A tyrosine sits on a beta strand of LptA, a lipopolysaccharide export protein from Cellvibrionaceae, offering its aromatic ring to anything that docks alongside. Our 67-residue minibinder lays a strand against that strand and a helix over the ring. Every structure and change in binding described here comes from computation, not observation.

Target: MNLNKLAAFATLALTLAGFSPALFALASDKSQPIYISSDRAERNEKLGVTTYTGSVEMNQGTLQIHADKVVIHSINNEITRIIATGSPAEYQQKPATDKQLVIARGNKIEYLLDTEKLHLTGNASLRQGDGTMLTGKLINYDTKESVVRAEGNTNSSAPERIHMVIPPKAKAEPQNNSSSSSSNPSQ

Starting binder: MSIYFPAPFRDPGGGIYFVAERRDDDGRPVSYRVASVIFPRPYSPEERREIVRRFRERLLEEAERER

Folding the sequences together gives this model.
Amino acid sequence: MNLNKLAAFATLALTLAGFSPALFALASDKSQPIYISSDRAERNEKLGVTTYTGSVEMNQGTLQIHADKVVIHSINNEITRIIATGSPAEYQQKPATDKQLVIARGNKIEYLLDTEKLHLTGNASLRQGDGTMLTGKLINYDTKESVVRAEGNTNSSAPERIHMVIPPKAKAEPQNNSSSSSSNPSQ
Amino acid sequence: MSIYFPAPFRDPGGGIYFVAERRDDDGRPVSYRVASVIFPRPYSPEERREIVRRFRERLLEEAERER
């Protein structure tokens, strides 16, 4: 039990950012300021496109993106689409206190802000806080409805399958080798 | 290592951009970080300044931890 550590974290949280109960944080990540840092940035004002490259880190509320490159499309000074690419690019979000943390990875991650939908392509994976993990060629995730759709490749001579891991209820952790409960048998 | 923040500039698209320049102990530039804050809804000028100020502080703290 670490009540003392929890109290210290609560104090730190009060000094960092909004400390409102998570229920008020549900007002939306999309209304929060977007913080971006990178090695380089280029903006094309005519097209409304901003490109960030090199160890890109982006945060908006609970939304976090880490990528090699991020392209932001805007219309009338409103962001409409964010495209992250990397090896892999990573997205994470905890949209509500009563919802699980979602971690998504892929060579390309496209986030559509108006529909709050996420498209993952290229070695795509999505992991939820309960240990559920999905992998595939293409994963679509509706962040608003918490709905996941995955697709394999059906029109290729080397089709890719969808793999899903649902952790068993009786297991505290995934373990499939010796009973010596070592810290390293299965990663 | 040290970080310099040149004067920030606003882009006409409603964002605020600034550069964090890392320099070695001899004062030579080692690398640059570009930082941006984008405001998806209206904020007062005072709120925007405070948001940017806090972001700069966070970047400085992160740079200090790399020592």
């Amino acid at each position: 039990m670490n009540l003392n550590k929890l109290a210290a974290f609560a104090t730190l949280a009060l000094t960092l950012a909004g400390f409102s109960p998570a229920l008020f944080a549900l007002a939306s990540d999309k209304s929060q300021p977007i913080y971006i840092s990178s090695d380089r940035a280029e903006r094309n004002e005519k097209l409304g496109v901003t490109t960030y490259t090199g160890s890109v880190e982006m945060n908006q509320g609970t939304l976090q993106i880490h990528a090699d490159k991020v392209v932001i499309h805007s219309i009338n000074n409103e962001i409409t689409r964010i495209i992250a690419t990397g090896s892999p690019a990573e997205y994470q979000q905890k949209p509500a206190t009563d919802k699980q943390l979602v971690i998504a990875r892929g060579n390309k991650i496209e986030y559509l802000l108006d529909t709050e939908k996420l498209h993952l392509t290229g070695n795509a994976s999505l992991r939820q806080g309960d240990g559920t993990m999905l992998t595939g060629k293409l994963i679509n995730y509706d962040t608003k409805e918490s709905v996941v759709r995955a697709e394999g490749n059906t029109n290729s001579s080397a089709p890719e399958r969808i793999h899903m891991v649902i952790p068993p209820k009786a297991k505290a952790e995934p373990q499939n080798n010796s009973s010596s409960s070592s810290s390293n048998p299965s990663q | 290592m040290s970080i310099y923040f040149p004067a920030p500039f606003r882009d006409p698209g409603g964002g605020i951009y600034f550069v964090a320049e890392r320099r070695d102990d001899d004062g030579r530039p080692v690398s640059y970080r570009v930082a941006s804050v984008i405001f998806p809804r209206p904020y007062s000028p005072e709120e925007r300044r405070e948001i940017v100020r806090r972001f700069r502080e966070r970047l400085l703290e992160e740079a200090e931890r790399e020592r």

Binder residues V34, S36 and I38 form backbone hydrogen bonds with target S38, I36 and I34, and the tyrosine is target Y35. Each variant is compared with the reference, the best design so far, initially the starting binder.

What does G13H do in a binder loop, where glycine only grazes target R43 and N77?

Result: Predicted binding is about the same, so the reference stays. Histidine packs against and hydrogen-bonds to both residues, but binder D11 loses its salt bridge to R43. Gain and loss may cancel.

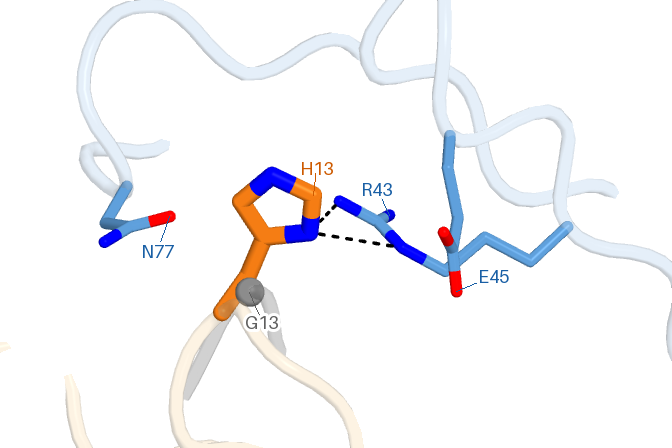
G13H near target R43, E45 and N77, with the old side chain gray, the new one orange and target residues blue. Here and below, any dashes link polar atoms that lie close in one sampled model; a bond that most other predictions lack is treated as absent in the text.

How do Y17N, V37L and F55W fare together? Binder Y17 rests against target T50 and Y52, while V37 and F55 contact target Y35.

Result: The variant is expected to be a weaker binder. Both larger side chains still reach Y35, but the pose shifts and asparagine only brushes target R43 and Y52. No single change can be blamed.

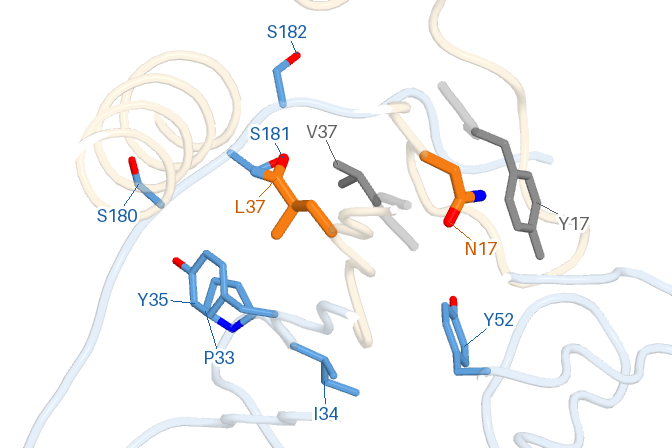
V37L and Y17N with target P33, I34, Y35 and Y52.

What about G13R, R33L and V37N? Alongside the contacts of G13 and V37, these replace binder R33, a strand residue that forms a salt bridge with target D39 and hydrogen bonds with S37, G54 and S55.

Result: A much weaker binder is expected, with no reliable docking arrangement. Leucine cannot make arginine's polar contacts, a plausible cause, though the other changes may contribute.

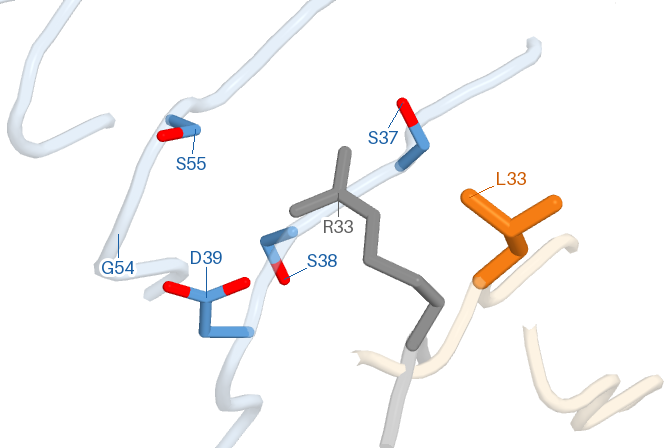
R33L beside target S37, S38, D39, G54 and S55.

What happens with M1G, I51T and R54F? Binder I51, in the helix, touches target P33 and Y35; neither the terminal M1 nor the helical R54 makes steady contact.

Result: This is expected to be a stronger binder, and becomes the reference with all three changes. Threonine keeps only P33, while G1 and F54 have no lasting target contacts. Binder A35 now meets target Y35 and S37, and R41 packs against target S31, although Y17 leaves target Y52 and V37 leaves Y35. The interface may settle more comfortably, but the credit cannot be divided.

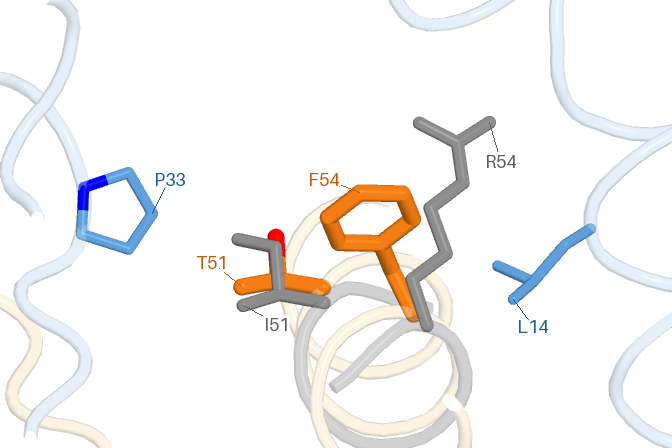
I51T and R54F with target L14 and P33, the old binder overlaid on the new pose.

What does G15F do on the binder's third strand, where glycine has no steady target contact?

Result: The variant is expected to be a stronger binder and takes over as the reference. The ring packs against target I79, and binder F39 gains contact with target P33. Phenylalanine probably covers greasy surface that glycine left bare.

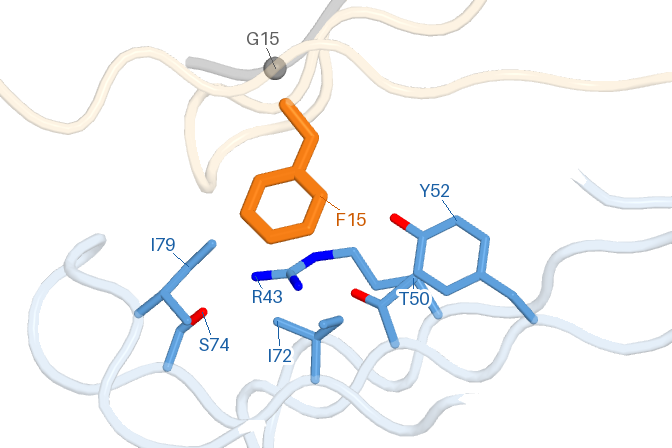
G15F among target R43, T50, Y52, I72, S74 and I79.

How does P40L affect the binder loop where proline nestles against target S31 and Q32?

Result: Expect a far weaker binder, without a dependable pose. Proline restricts the backbone, so it may hold this loop in a shape that leucine cannot maintain.

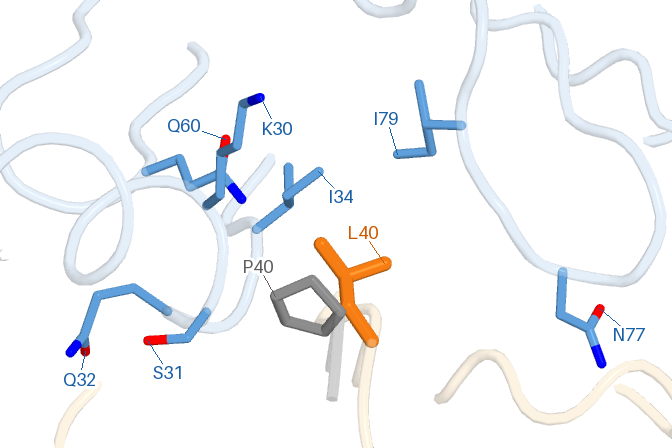
P40L near target K30, S31, Q32 and I34.

What comes of G13H, Y17Q and S31A together? In the reference, G13 grazes target N77, Y17 grazes target R43, and the binder's own S31, on a strand, has no steady contact.

Result: The expectation is a much weaker binder, with no convincing placement on the target. Such light contacts do not explain the loss.

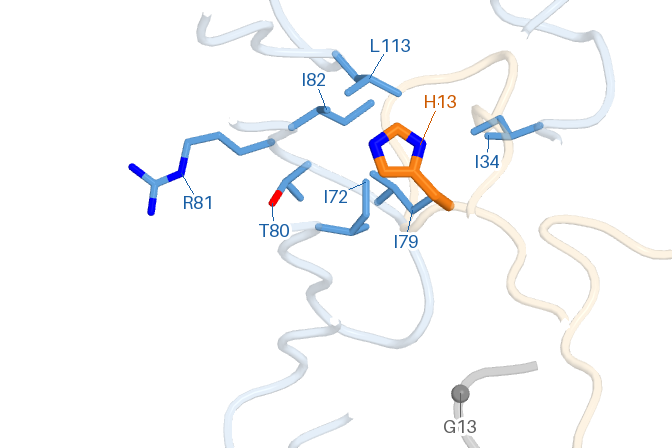
G13H with target I34, I72 and I79, the variant overlaid on the reference pose.

And Y17Q alone, replacing the strand tyrosine that grazes target R43?

Result: It too is expected to be a far weaker binder, and its pose is uncertain. This change could account for the previous outcome by itself. Perhaps the ring supports the binder's own sheet, since it does little visible work on the target.

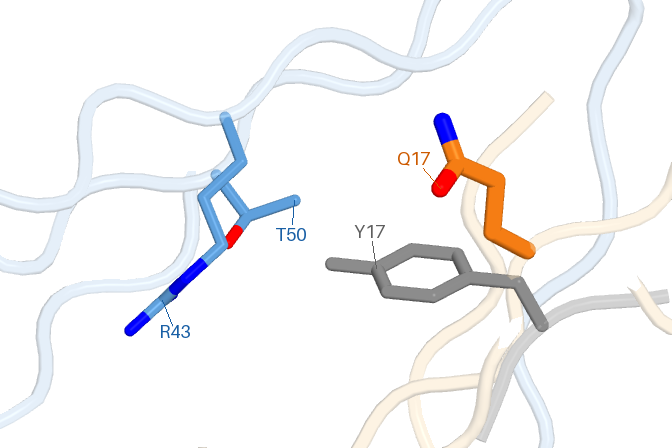
Y17Q near target R43 and T50, the variant overlaid on the reference pose.

What does F39A do to the binder loop whose phenylalanine leans on target P33?

Result: A much weaker binder is predicted. Alanine loses that contact, while binder D11 loses its salt bridge and F15 leaves target I79. Aromatic rings pack well against proline, and this one may steady the wider interface.

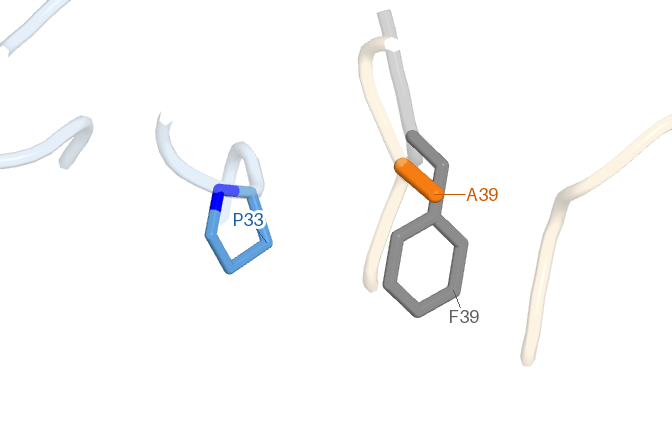
F39A beside target P33.

How do G13H and Y17Q fare with S44T? G13 and Y17 skim target N77 and R43, and binder S44 sits in a loop without steady contact.

Result: This is expected to be a far weaker binder, with no trustworthy pose. The two companion changes apparently cannot make up for Y17Q.

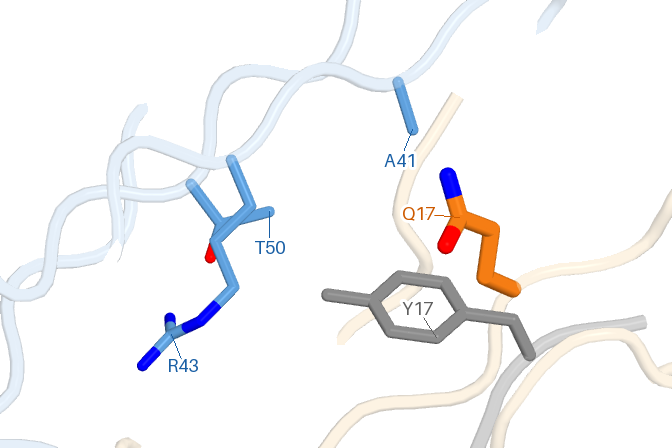
Y17Q with target A41, R43 and T50, the variant overlaid on the reference pose.

What about F55S, exchanging the helix ring that lies against target Y35 for a small polar group?

Result: The variant is expected to be a much weaker binder. Serine still touches Y35, but the pose moves, binder F15 leaves target I79, and binder R58 loses a salt bridge to target E57. The phenyl ring's shape may help position the helix.

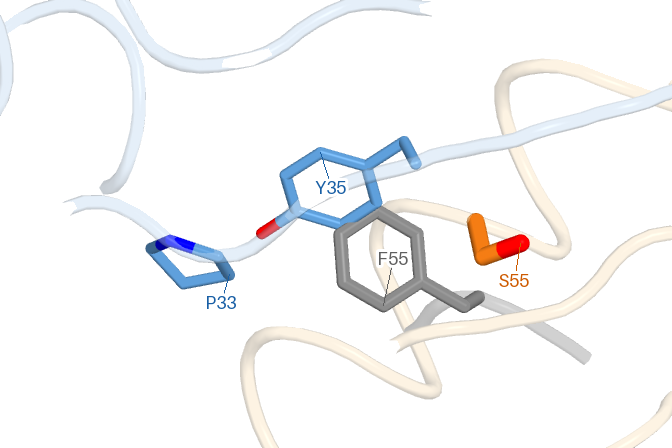
F55S beside target P33 and Y35.

What does E50A do at a helix position with no steady target contact?

Result: Predicted binding is essentially unchanged, and the reference stays. Alanine makes no lasting contact either, so this negative charge seems dispensable.

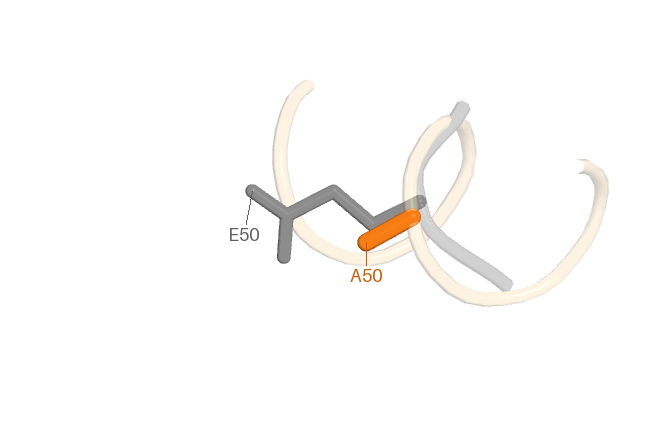
E50A, with no target residue close enough to draw.

What about R53A, removing a positive helix residue that also lacks steady contact?

Result: Binding is expected to hold about level, and the change is not kept. Alanine suits helices, and there was probably no interface role to lose.

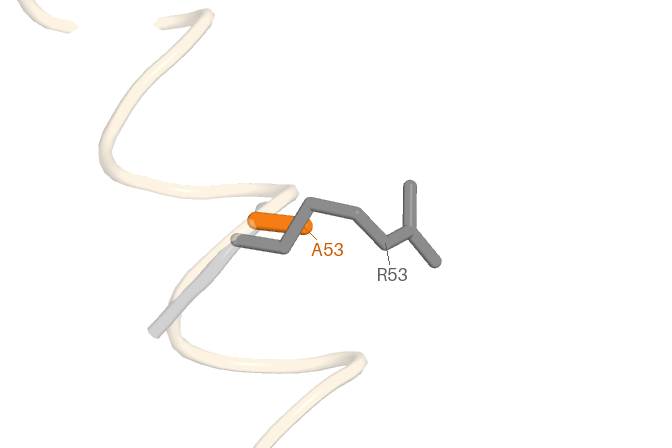
R53A, with no target residue within drawing range.

How do G13P, R33V and F55M combine? They replace a light touch on target N77, the polar network around target D39, and the ring against target Y35.

Result: A weaker binder is expected. The pose shifts, and valine packs on target A41 and pairs with its backbone. Methionine reaches target Y35 and I36, while proline still grazes N77. The new contacts apparently fall short of the old, though the changes cannot be separated.

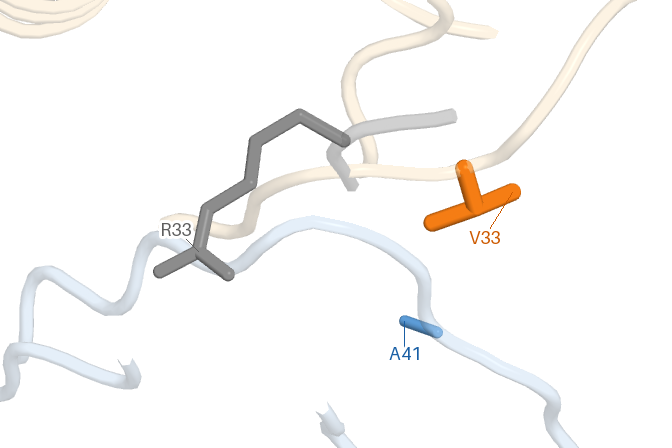
R33V beside target A41, the old binder overlaid on the new pose.

What happens with V34I, F39N and F55I? Binder V34 pairs with target S38 and touches R40, while the two rings rest on target P33 and Y35.

Result: This is expected to be a far weaker binder. I34 keeps valine's contacts and adds target A41, and I55 still meets Y35, but asparagine hardly reaches P33. Losing two rings is the likelier cause.

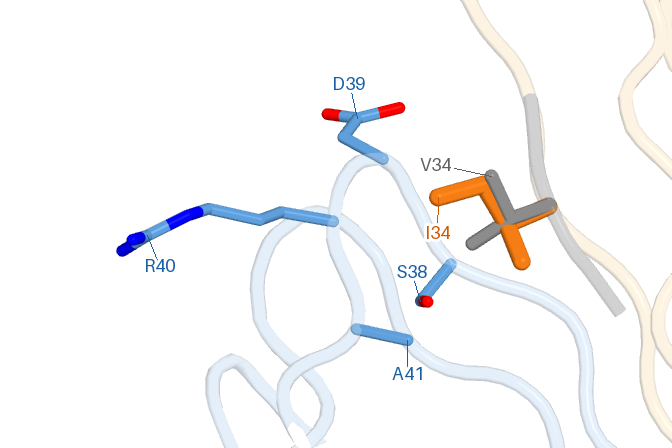
V34I with target S38, D39, R40 and A41.

What does D11L do on the binder's second strand, where aspartate forms a salt bridge with target R43?

Result: Expect a much weaker binder. Leucine finds no steady contact, and binder F15 loses target I79. An uncharged side chain cannot pair with arginine, and the G13H variant may have tolerated losing this bridge because histidine engaged R43 instead.

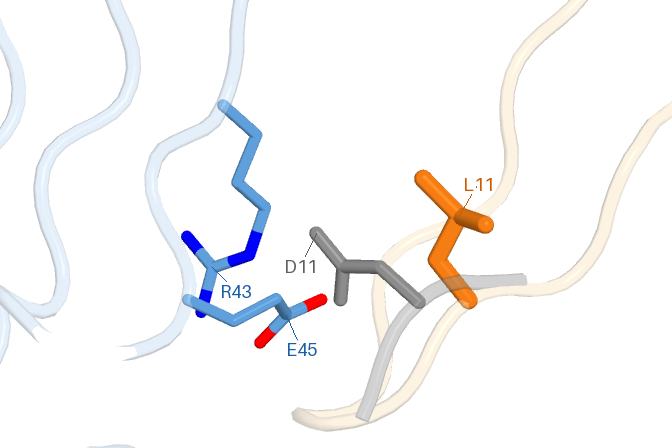
D11L near target R43 and E45.

How does F55I fare alone, replacing the ring on target Y35 with a branched hydrophobe?

Result: The prediction is a far weaker binder. Isoleucine touches Y35, but binder E62 no longer packs there and F15 leaves target I79. Greasiness alone seems insufficient: every variant replacing F55 keeps the Y35 contact yet is predicted to bind less well.

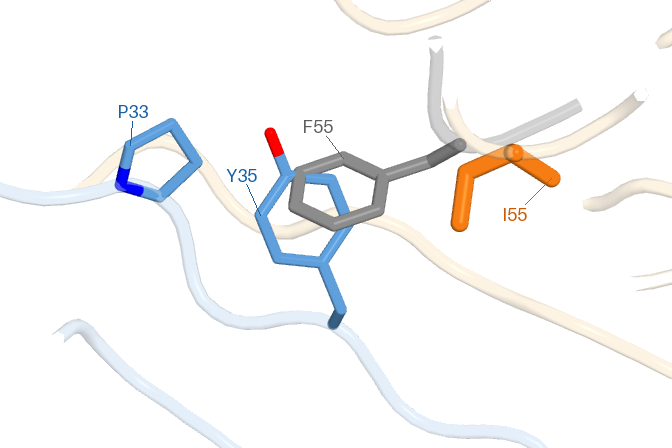
F55I beside target P33 and Y35.

What about R33Y, putting an aromatic ring where arginine engages target S37, S38, D39, G54 and S55?

Result: The variant is expected to be a much weaker binder. Tyrosine merely brushes S38, and the salt bridge and hydrogen bonds disappear. This polar patch probably needs arginine's charge and multiple hydrogen-bond donors.

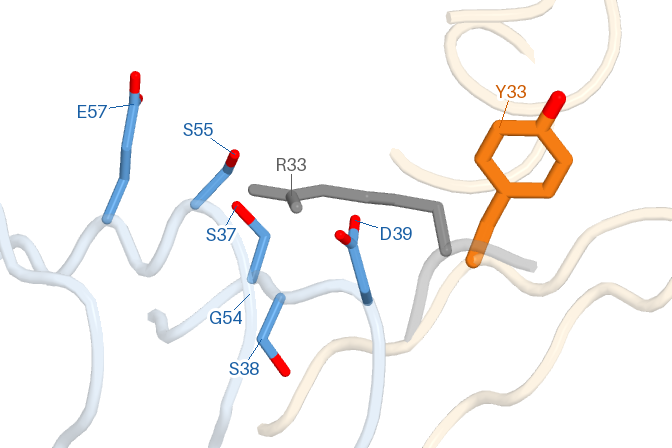
R33Y with target S37, S38, D39, G54, S55 and E57.

The best design overall carries M1G, G15F, I51T and R54F. It is expected to be a much stronger binder than the start, with a confidently modelled interface.

Final binder: GSIYFPAPFRDPGGFIYFVAERRDDDGRPVSYRVASVIFPRPYSPEERRETVRFFRERLLEEAERER

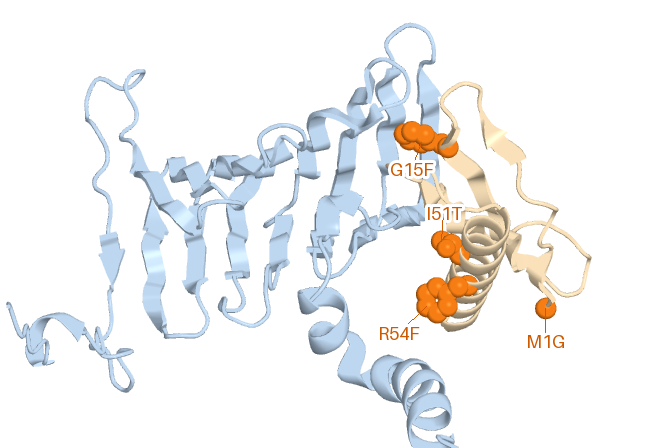
The final complex, with the target pale blue, the binder pale orange and side chains that differ from the start as orange spheres.

The predictions favor a binder that pairs its strand with target I34, I36 and S38 and supports that pairing with well-matched side chains. Phenylalanines at binder positions 15, 39 and 55 cover target I79, P33 and Y35. Arginine at 33 serves the polar patch around target D39, and aspartate at 11 pairs with target R43. Proline at 40 and tyrosine at 17 are also favored, perhaps for shaping the binder itself, while helix positions 50 and 53 each tolerate alanine.

They argue against trading the rings at 17, 39 and 55 for smaller side chains, swapping out P40, or making positions 11 and 33 uncharged. Merely keeping a contact, as at position 55, does not guarantee keeping the predicted binding strength.